# Substitutions in a minibinder against a DNA specificity protein

The target is the Type I restriction modification DNA specificity domain-containing protein from the Terrabacteria group.

Target sequence: MCYGKTKQCKNSTSKIYRIRGDIVKKYKKLTEVAEIITGKLDSNAANDKGIYPYFTCGAEPLRIDEFAYDMDAILLAGNNAQGKFHCQRYKGKFNAYQRTYIITAKIGYDIDYIFYNLKINLSNFKRLSQGSQTKFLTMNILNSFLIEDLPFNKQIEKTKILCALDKKIMLNKQINDNLVY

Starting binder sequence: DKAKIKKLKKEIKELKKKFEAAAEELKKVPGNPGENQNTPEGKKKRKKAQKYHTQKEAAEEKLEEEEAKLQ

The predicted pose of the binder on its target:
């Protein structure tokens, strides 16, 4: 048997199969599980006295007077900022910079499941891009991101595991930073 | 048995059609993708599409179980 190989299936839904031992895993592209649009505003639209978050490509959102979106979304910087493409969850009223991706889940997919999978894909992309300086996350790059296609209830279960893993990574970074001092 | 598998396959096909129709109706709600979560019309249509999707997944799980019994 040919295990551990990736197969492209002729299925009408662009499914990607990977075989590891006796388990066949199905994958979909990010664009098959999520809707992706961009913000529309220039970076200079911010107002420090605004009551809504304004998602730019920086680590923290700015403020703004008016919202254009009211969603349960992922905000993903399309430009590299300080060595990262920042990726954040937000549910509520916000506005976004023209190079910020606004990502929402399609029916059948959990937005937090997509979020943690996206963080993993971004981490792997950074690791595999050793010595490369990628300035922009293009749609071609985003289309290379794969997400395991699970039934909805299994997405919820796996999200708990992915969330715990993400928290452990963040804790390890804090420990390492503190050890410097 | 084989009759149960045939019935499940037919049910899944019907649920897939219902899901796709409900998803298409959801796309007609005005606004950006994802904003349909915030209006009564959008919420209702989203719930309908999610219901068919969930029913389809439940039937698919049952089909997998029945097919495994024939192995």

Every structure and outcome here is a computed prediction, not a laboratory measurement.

## Trial 1: E24A, E35N, Q50M

Binder E35, in helix 2, rests on target M71, and Q50, in helix 3, on target I107. E24, in helix 1, has no stable contact. Would these substitutions hurt the binder's grip?

Result: No, they improve the predicted grip, and this becomes the working design. N35 hydrogen-bonds to the target's D70 backbone, while M50 spreads across target I107, G108 and F152. Both plausibly help, but no substitution is isolated.

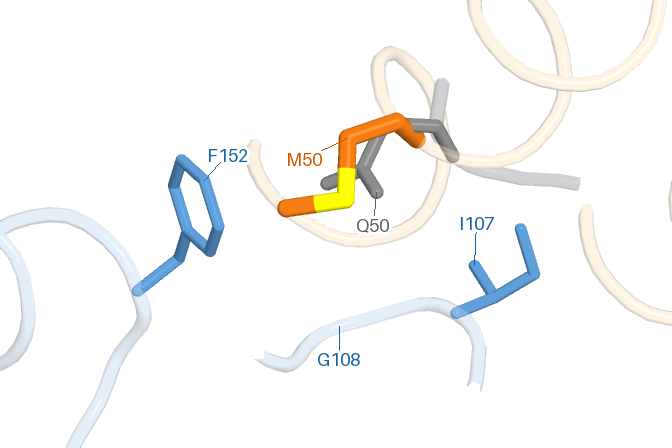
Q50M beside target I107, G108 and F152, with the old side chain gray, the new orange and target residues blue. These views use one predicted model apiece and draw its polar contacts as dashes; only those that persist from model to model count as bonds in the text.

## Trial 2: R46L

Binder R46, in helix 3, lies against target I107 and hydrogen-bonds to the A105 backbone. Can R46L out-bind the working design?

Result: No, it is predicted to fall far short, and no reliable binding arrangement emerges. Losing the positive charge or polar tip may be responsible. R46 stays.

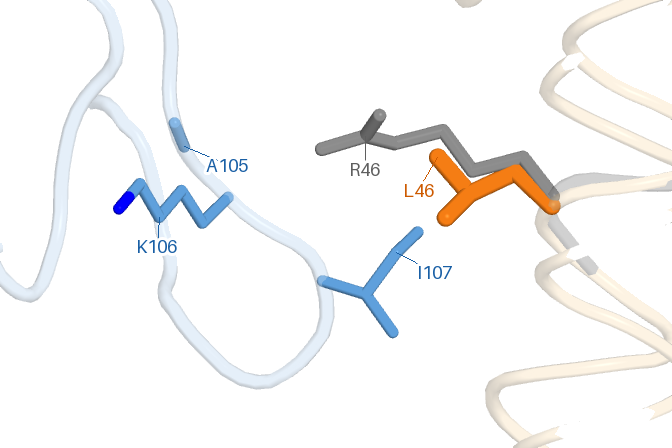
R46L overlaid beside target A105, K106 and I107.

## Trial 3: A49T, M50S

In helix 3, binder A49 touches target I107, and M50 covers target I107, G108 and F152. If both substitutions were made, would binding suffer?

Result: Yes, modelled binding suffers, and neither is kept. The binder sits differently, and neither new residue holds a contact. Small hydroxyl-bearing side chains probably suit this nonpolar patch poorly.

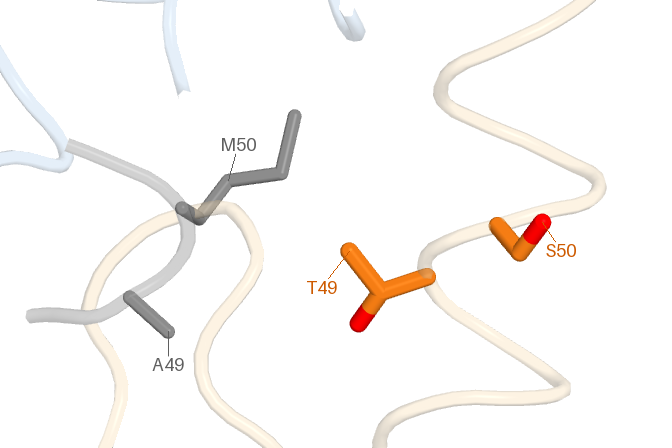
M50S and A49T, with the old binder overlaid on the variant.

## Trial 4: M50N

Here only binder M50 changes, putting a short amide where methionine spans target I107, G108 and F152. Should M50N be avoided?

Result: Yes, predicted binding drops, so M50 stays. N50 still meets target I107 and hydrogen-bonds to the G108 backbone, but both it and binder T54 lose target F152. The new bond apparently cannot repay the lost nonpolar contact.

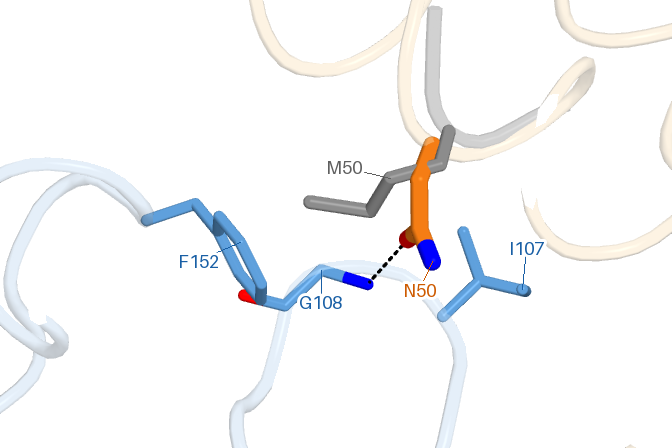
M50N beside target I107, G108 and F152.

## Trial 5: H53Y, T54W

In helix 3, binder H53 sits on target G108, and T54 on target F152. Could two large aromatics give a tighter hold?

Result: No, the computed hold is looser, and the pair is dropped. Y53 adds target I107 and a hydrogen bond to the G108 backbone, and W54 keeps target F152. However, binder L26 leaves target I107, and binder N38 loses contacts with target D70. The bulk may disturb the surrounding fit.

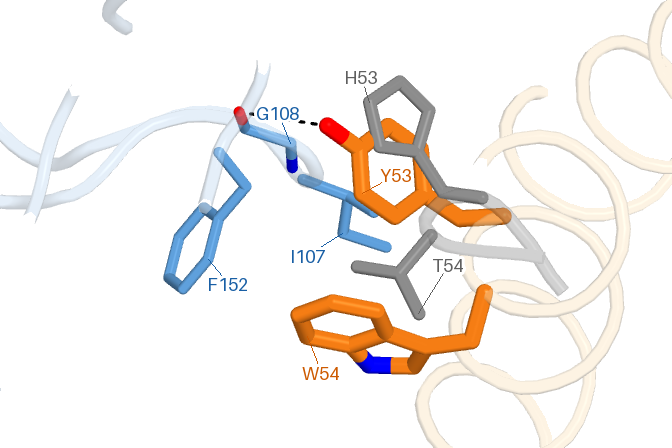
H53Y and T54W beside target I107, G108 and F152.

## Trial 6: N35A, R46L, M50Y

Binder N35 and R46 bond to the backbones of target D70 and A105 respectively, while M50 covers the target's I107 patch. Is replacing all three likely to harm binding?

Result: Yes, the predicted harm is large, and the variant, which finds no dependable placement, is discarded. R46L did comparable damage alone, so the other two cannot be judged.

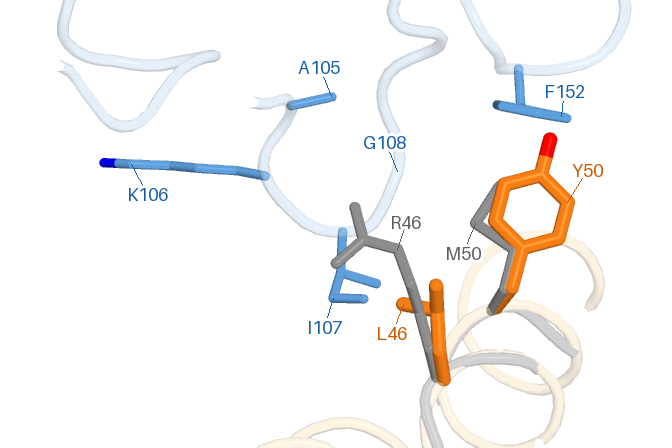
M50Y and R46L overlaid beside target A105, I107, G108 and F152.

## Trial 7: T54L

Binder T54 leans on target F152. Would T54L hurt the grip?

Result: No, it is expected to improve it, and L54 joins the working design. It touches the same target residue, though binder N38 loses target M71. Leucine favors helices more than threonine does and probably offers the aromatic ring a better nonpolar partner, without tryptophan's bulk.

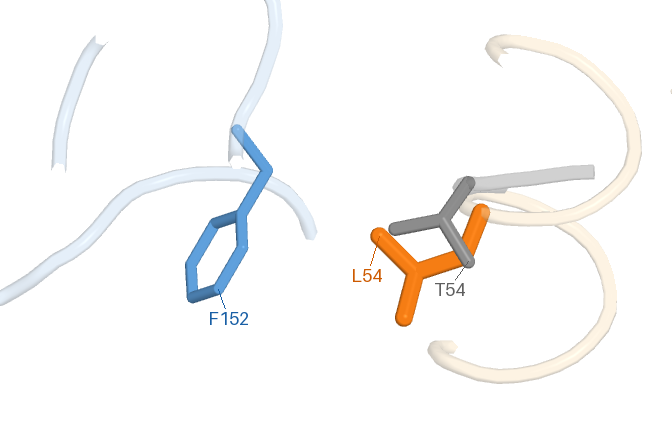
T54L beside target F152.

## Trial 8: N32L

Binder N32, in the loop before helix 2, only grazes target I37, Y69 and M71. Can N32L out-bind the working design?

Result: No, it falls far short in the prediction and is set aside. The binder docks differently, leaving L32 without a lasting partner. The contacts do not explain the move.

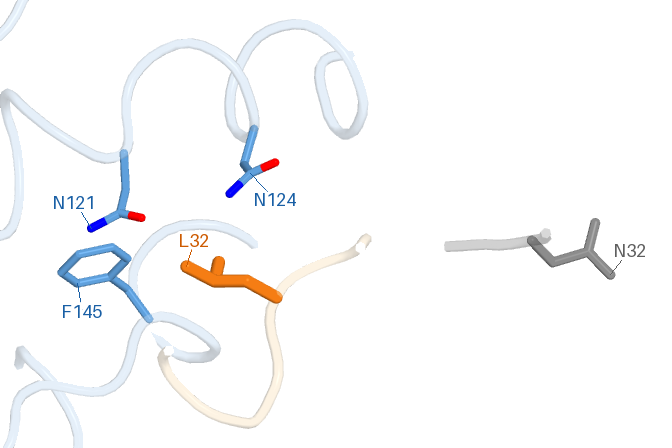
N32L near target N121, N124 and F145, with the old binder overlaid.

## Trial 9: N36Q, P40N, K43L, E57Q

Binder N36, in helix 2, brushes target D70 and M71. In helix 3, P40 and K43 lack stable contacts, while E57 touches target P151 and bonds to the F152 backbone. If all four changed, would binding suffer?

Result: Yes, predicted binding suffers greatly, and none is kept. Q57 preserves the old contacts, and the other three hold none. Binder L26 loses target I107, while R46 picks up a bond to the target's A105 backbone. These shifts hardly explain so large a drop.

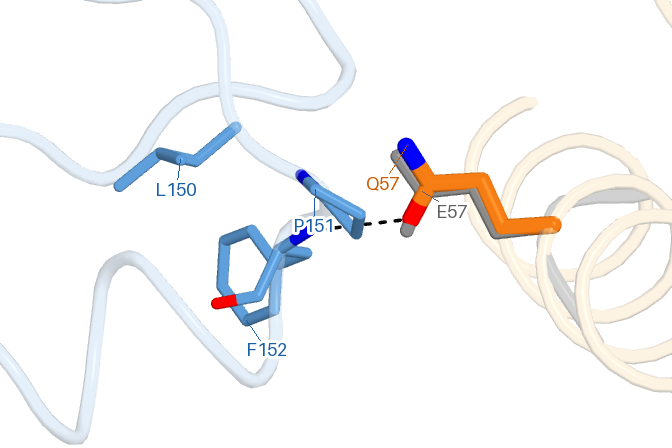
E57Q beside target L150, P151 and F152.

## Trial 10: R46K, K47A

Binder R46 now rests only on target I107, and its neighbor K47 has no regular partner. Should these substitutions be avoided?

Result: No, they boost computed binding and enter the working design. K46 still touches target I107, and A47 stays off the interface, so contacts leave the gain unexplained. Lysine, unlike leucine, preserves the positive charge, which may be why it is tolerated.

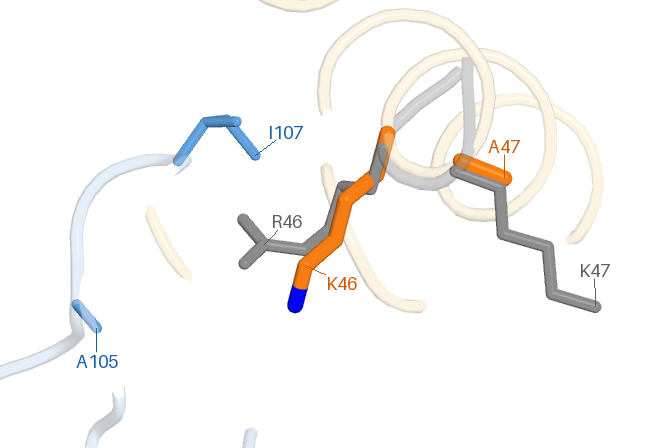
R46K and K47A near target A105 and I107.

## Trial 11: N35P, E57Q

Binder N35 now bonds to the backbones of target A68 and D70 and nestles against Y69 and M71. Binder E57 meets target P151 and F152. Could this pair of substitutions tighten the hold?

Result: No, the predicted hold is far looser, with no trustworthy placement, and both are dropped. Proline lacks asparagine's hydrogen-bonding amide and may distort helix 2, though E57Q could share the blame.

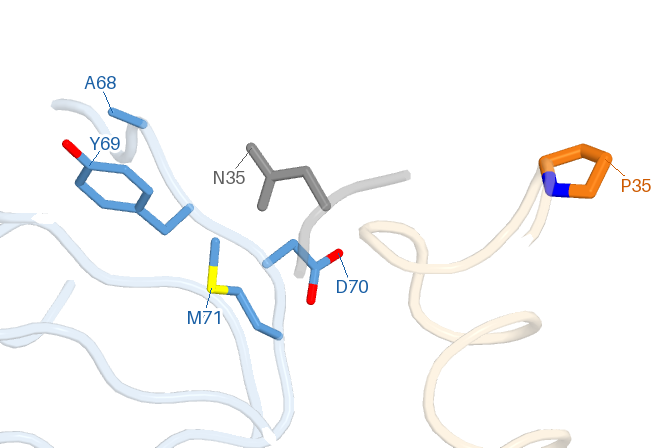
N35P overlaid beside target A68, Y69, D70 and M71.

## Trial 12: K28A, N32L, N36R, Q37D

Binder N32 touches target I37, and binder Q37, in helix 2, skims target A105. Binder K28, in helix 1, and N36 have no stable contacts. Are these four substitutions likely to be harmful?

Result: No, they are predicted to be beneficial, and all enter the working design. L32 lies against target I37, Y69 and M71, a largely nonpolar surface that should suit leucine. The other three hold no contact, and binder K46 slips from target I107. Since N32L alone fared badly, its value seems to depend on these companions or on the changes at 46 and 47.

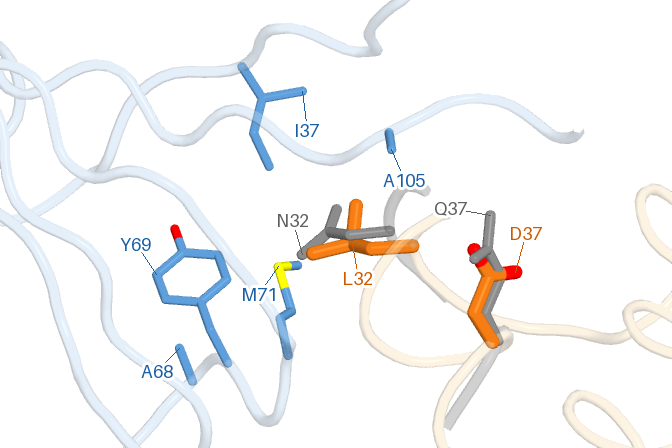
N32L and Q37D near target I37, Y69, M71 and A105.

## Trial 13: N35T, K46P, L54M, E57H

Binder N35 grips the target's A68–M71 strand, and K46 grazes target A105 and I107. L54 and E57 both meet target F152, with E57 also on target P151. Would these substitutions hurt the grip?

Result: Yes, modelled binding weakens sharply, no convincing complex forms, and the working design stands. Proline within helix 3 is a plausible culprit, but is not isolated.

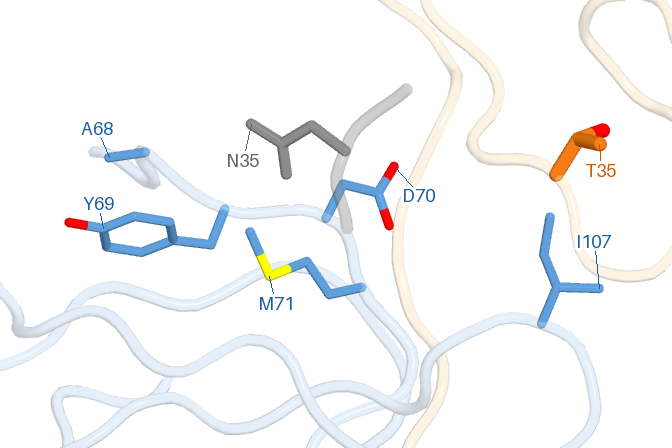
N35T overlaid near target A68, Y69, D70, M71 and I107.

## Trial 14: N35E, M50Q, L54T

Binder N35 bonds to target A68 and D70, while M50 and L54 share target F152. Can glutamate at 35, with the starting residues restored at 50 and 54, out-bind the working design?

Result: No, it is computed to fall far short and is discarded. E35 keeps the bond to target D70 but loses A68 and Y69. Binder Q50 only brushes target I107 and F152, and binder T54 disengages. Weakening both regions probably adds up.

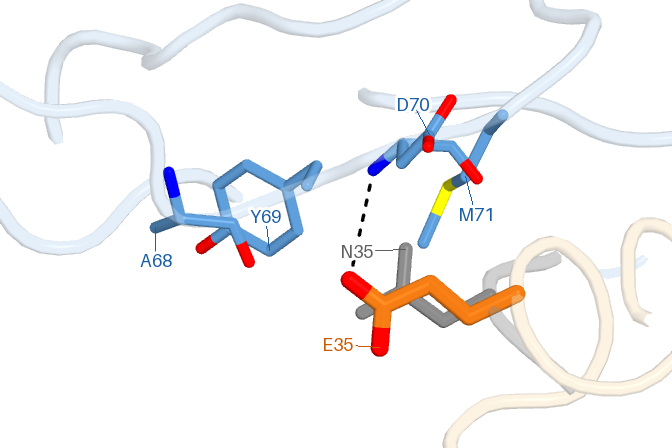
N35E beside target A68, Y69, D70 and M71.

## Trial 15: L32N, N35E

Binder L32 covers target I37, Y69 and M71, beside N35 on the target's A68–M71 strand. If both reverted to their starting residues, would binding suffer?

Result: Yes, predicted binding suffers badly, and neither is kept. N32 reaches only target I37, E35 lacks the bond to target A68, and binder N38 loses a bond to target D70. Glutamate's charge may also sit poorly beside that acidic residue.

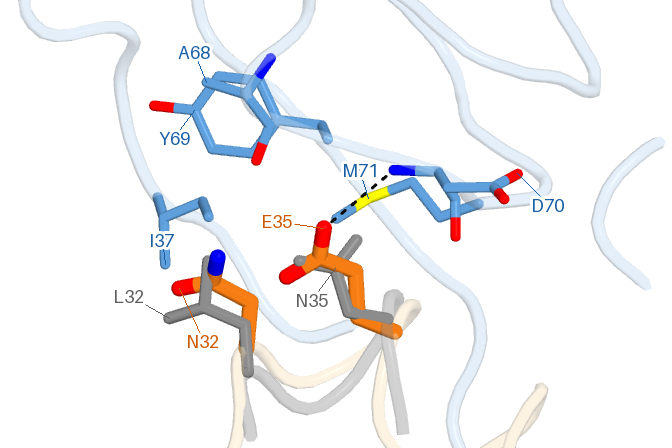
N35E and L32N beside target I37, A68, Y69, D70 and M71.

## What this target wants

The best design comes from trial 12 and is predicted to bind far better than the start. It carries E24A, K28A, N32L, E35N, N36R, Q37D, R46K, K47A, Q50M and T54L.

Final sequence: DKAKIKKLKKEIKELKKKFEAAAAELKAVPGLPGNRDNTPEGKKKKAKAMKYHLQKEAAEEKLEEEEAKLQ

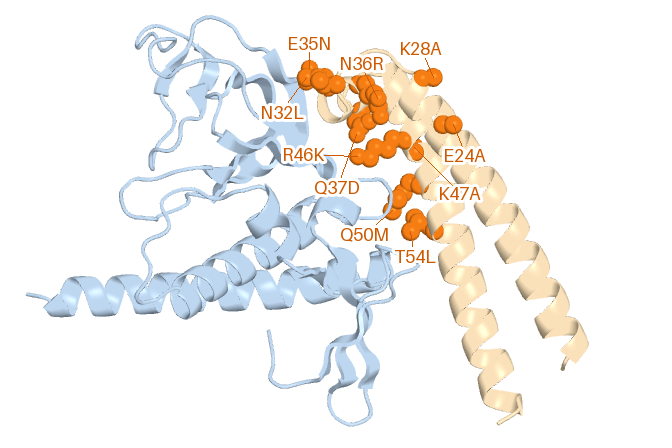
The final complex, with the target pale blue, the binder pale orange and changed side chains as orange spheres.

Along the target's A68–M71 strand, the predictions favor neutral amides at binder 35 and 38 that hydrogen-bond to its backbone. Leucine at binder 32 covers target I37, Y69 and M71, but is favored only alongside other substitutions. Binder P33 rests on target E35.

Around target I107, G108 and F152, they favor nonpolar side chains: binder F19, L26 and A49 against the isoleucine, methionine at 50 spanning the patch, and leucine at 54 on the ring. Binder H53 and E57 complete the edge, and position 46 appears to prefer a positive charge despite little final contact.

The predictions discourage leucine at binder 46 and short polar residues at 50. On evidence from combined substitutions only, they also discourage glutamate at 35, proline at 35 or 46, and paired large aromatics at 53 and 54.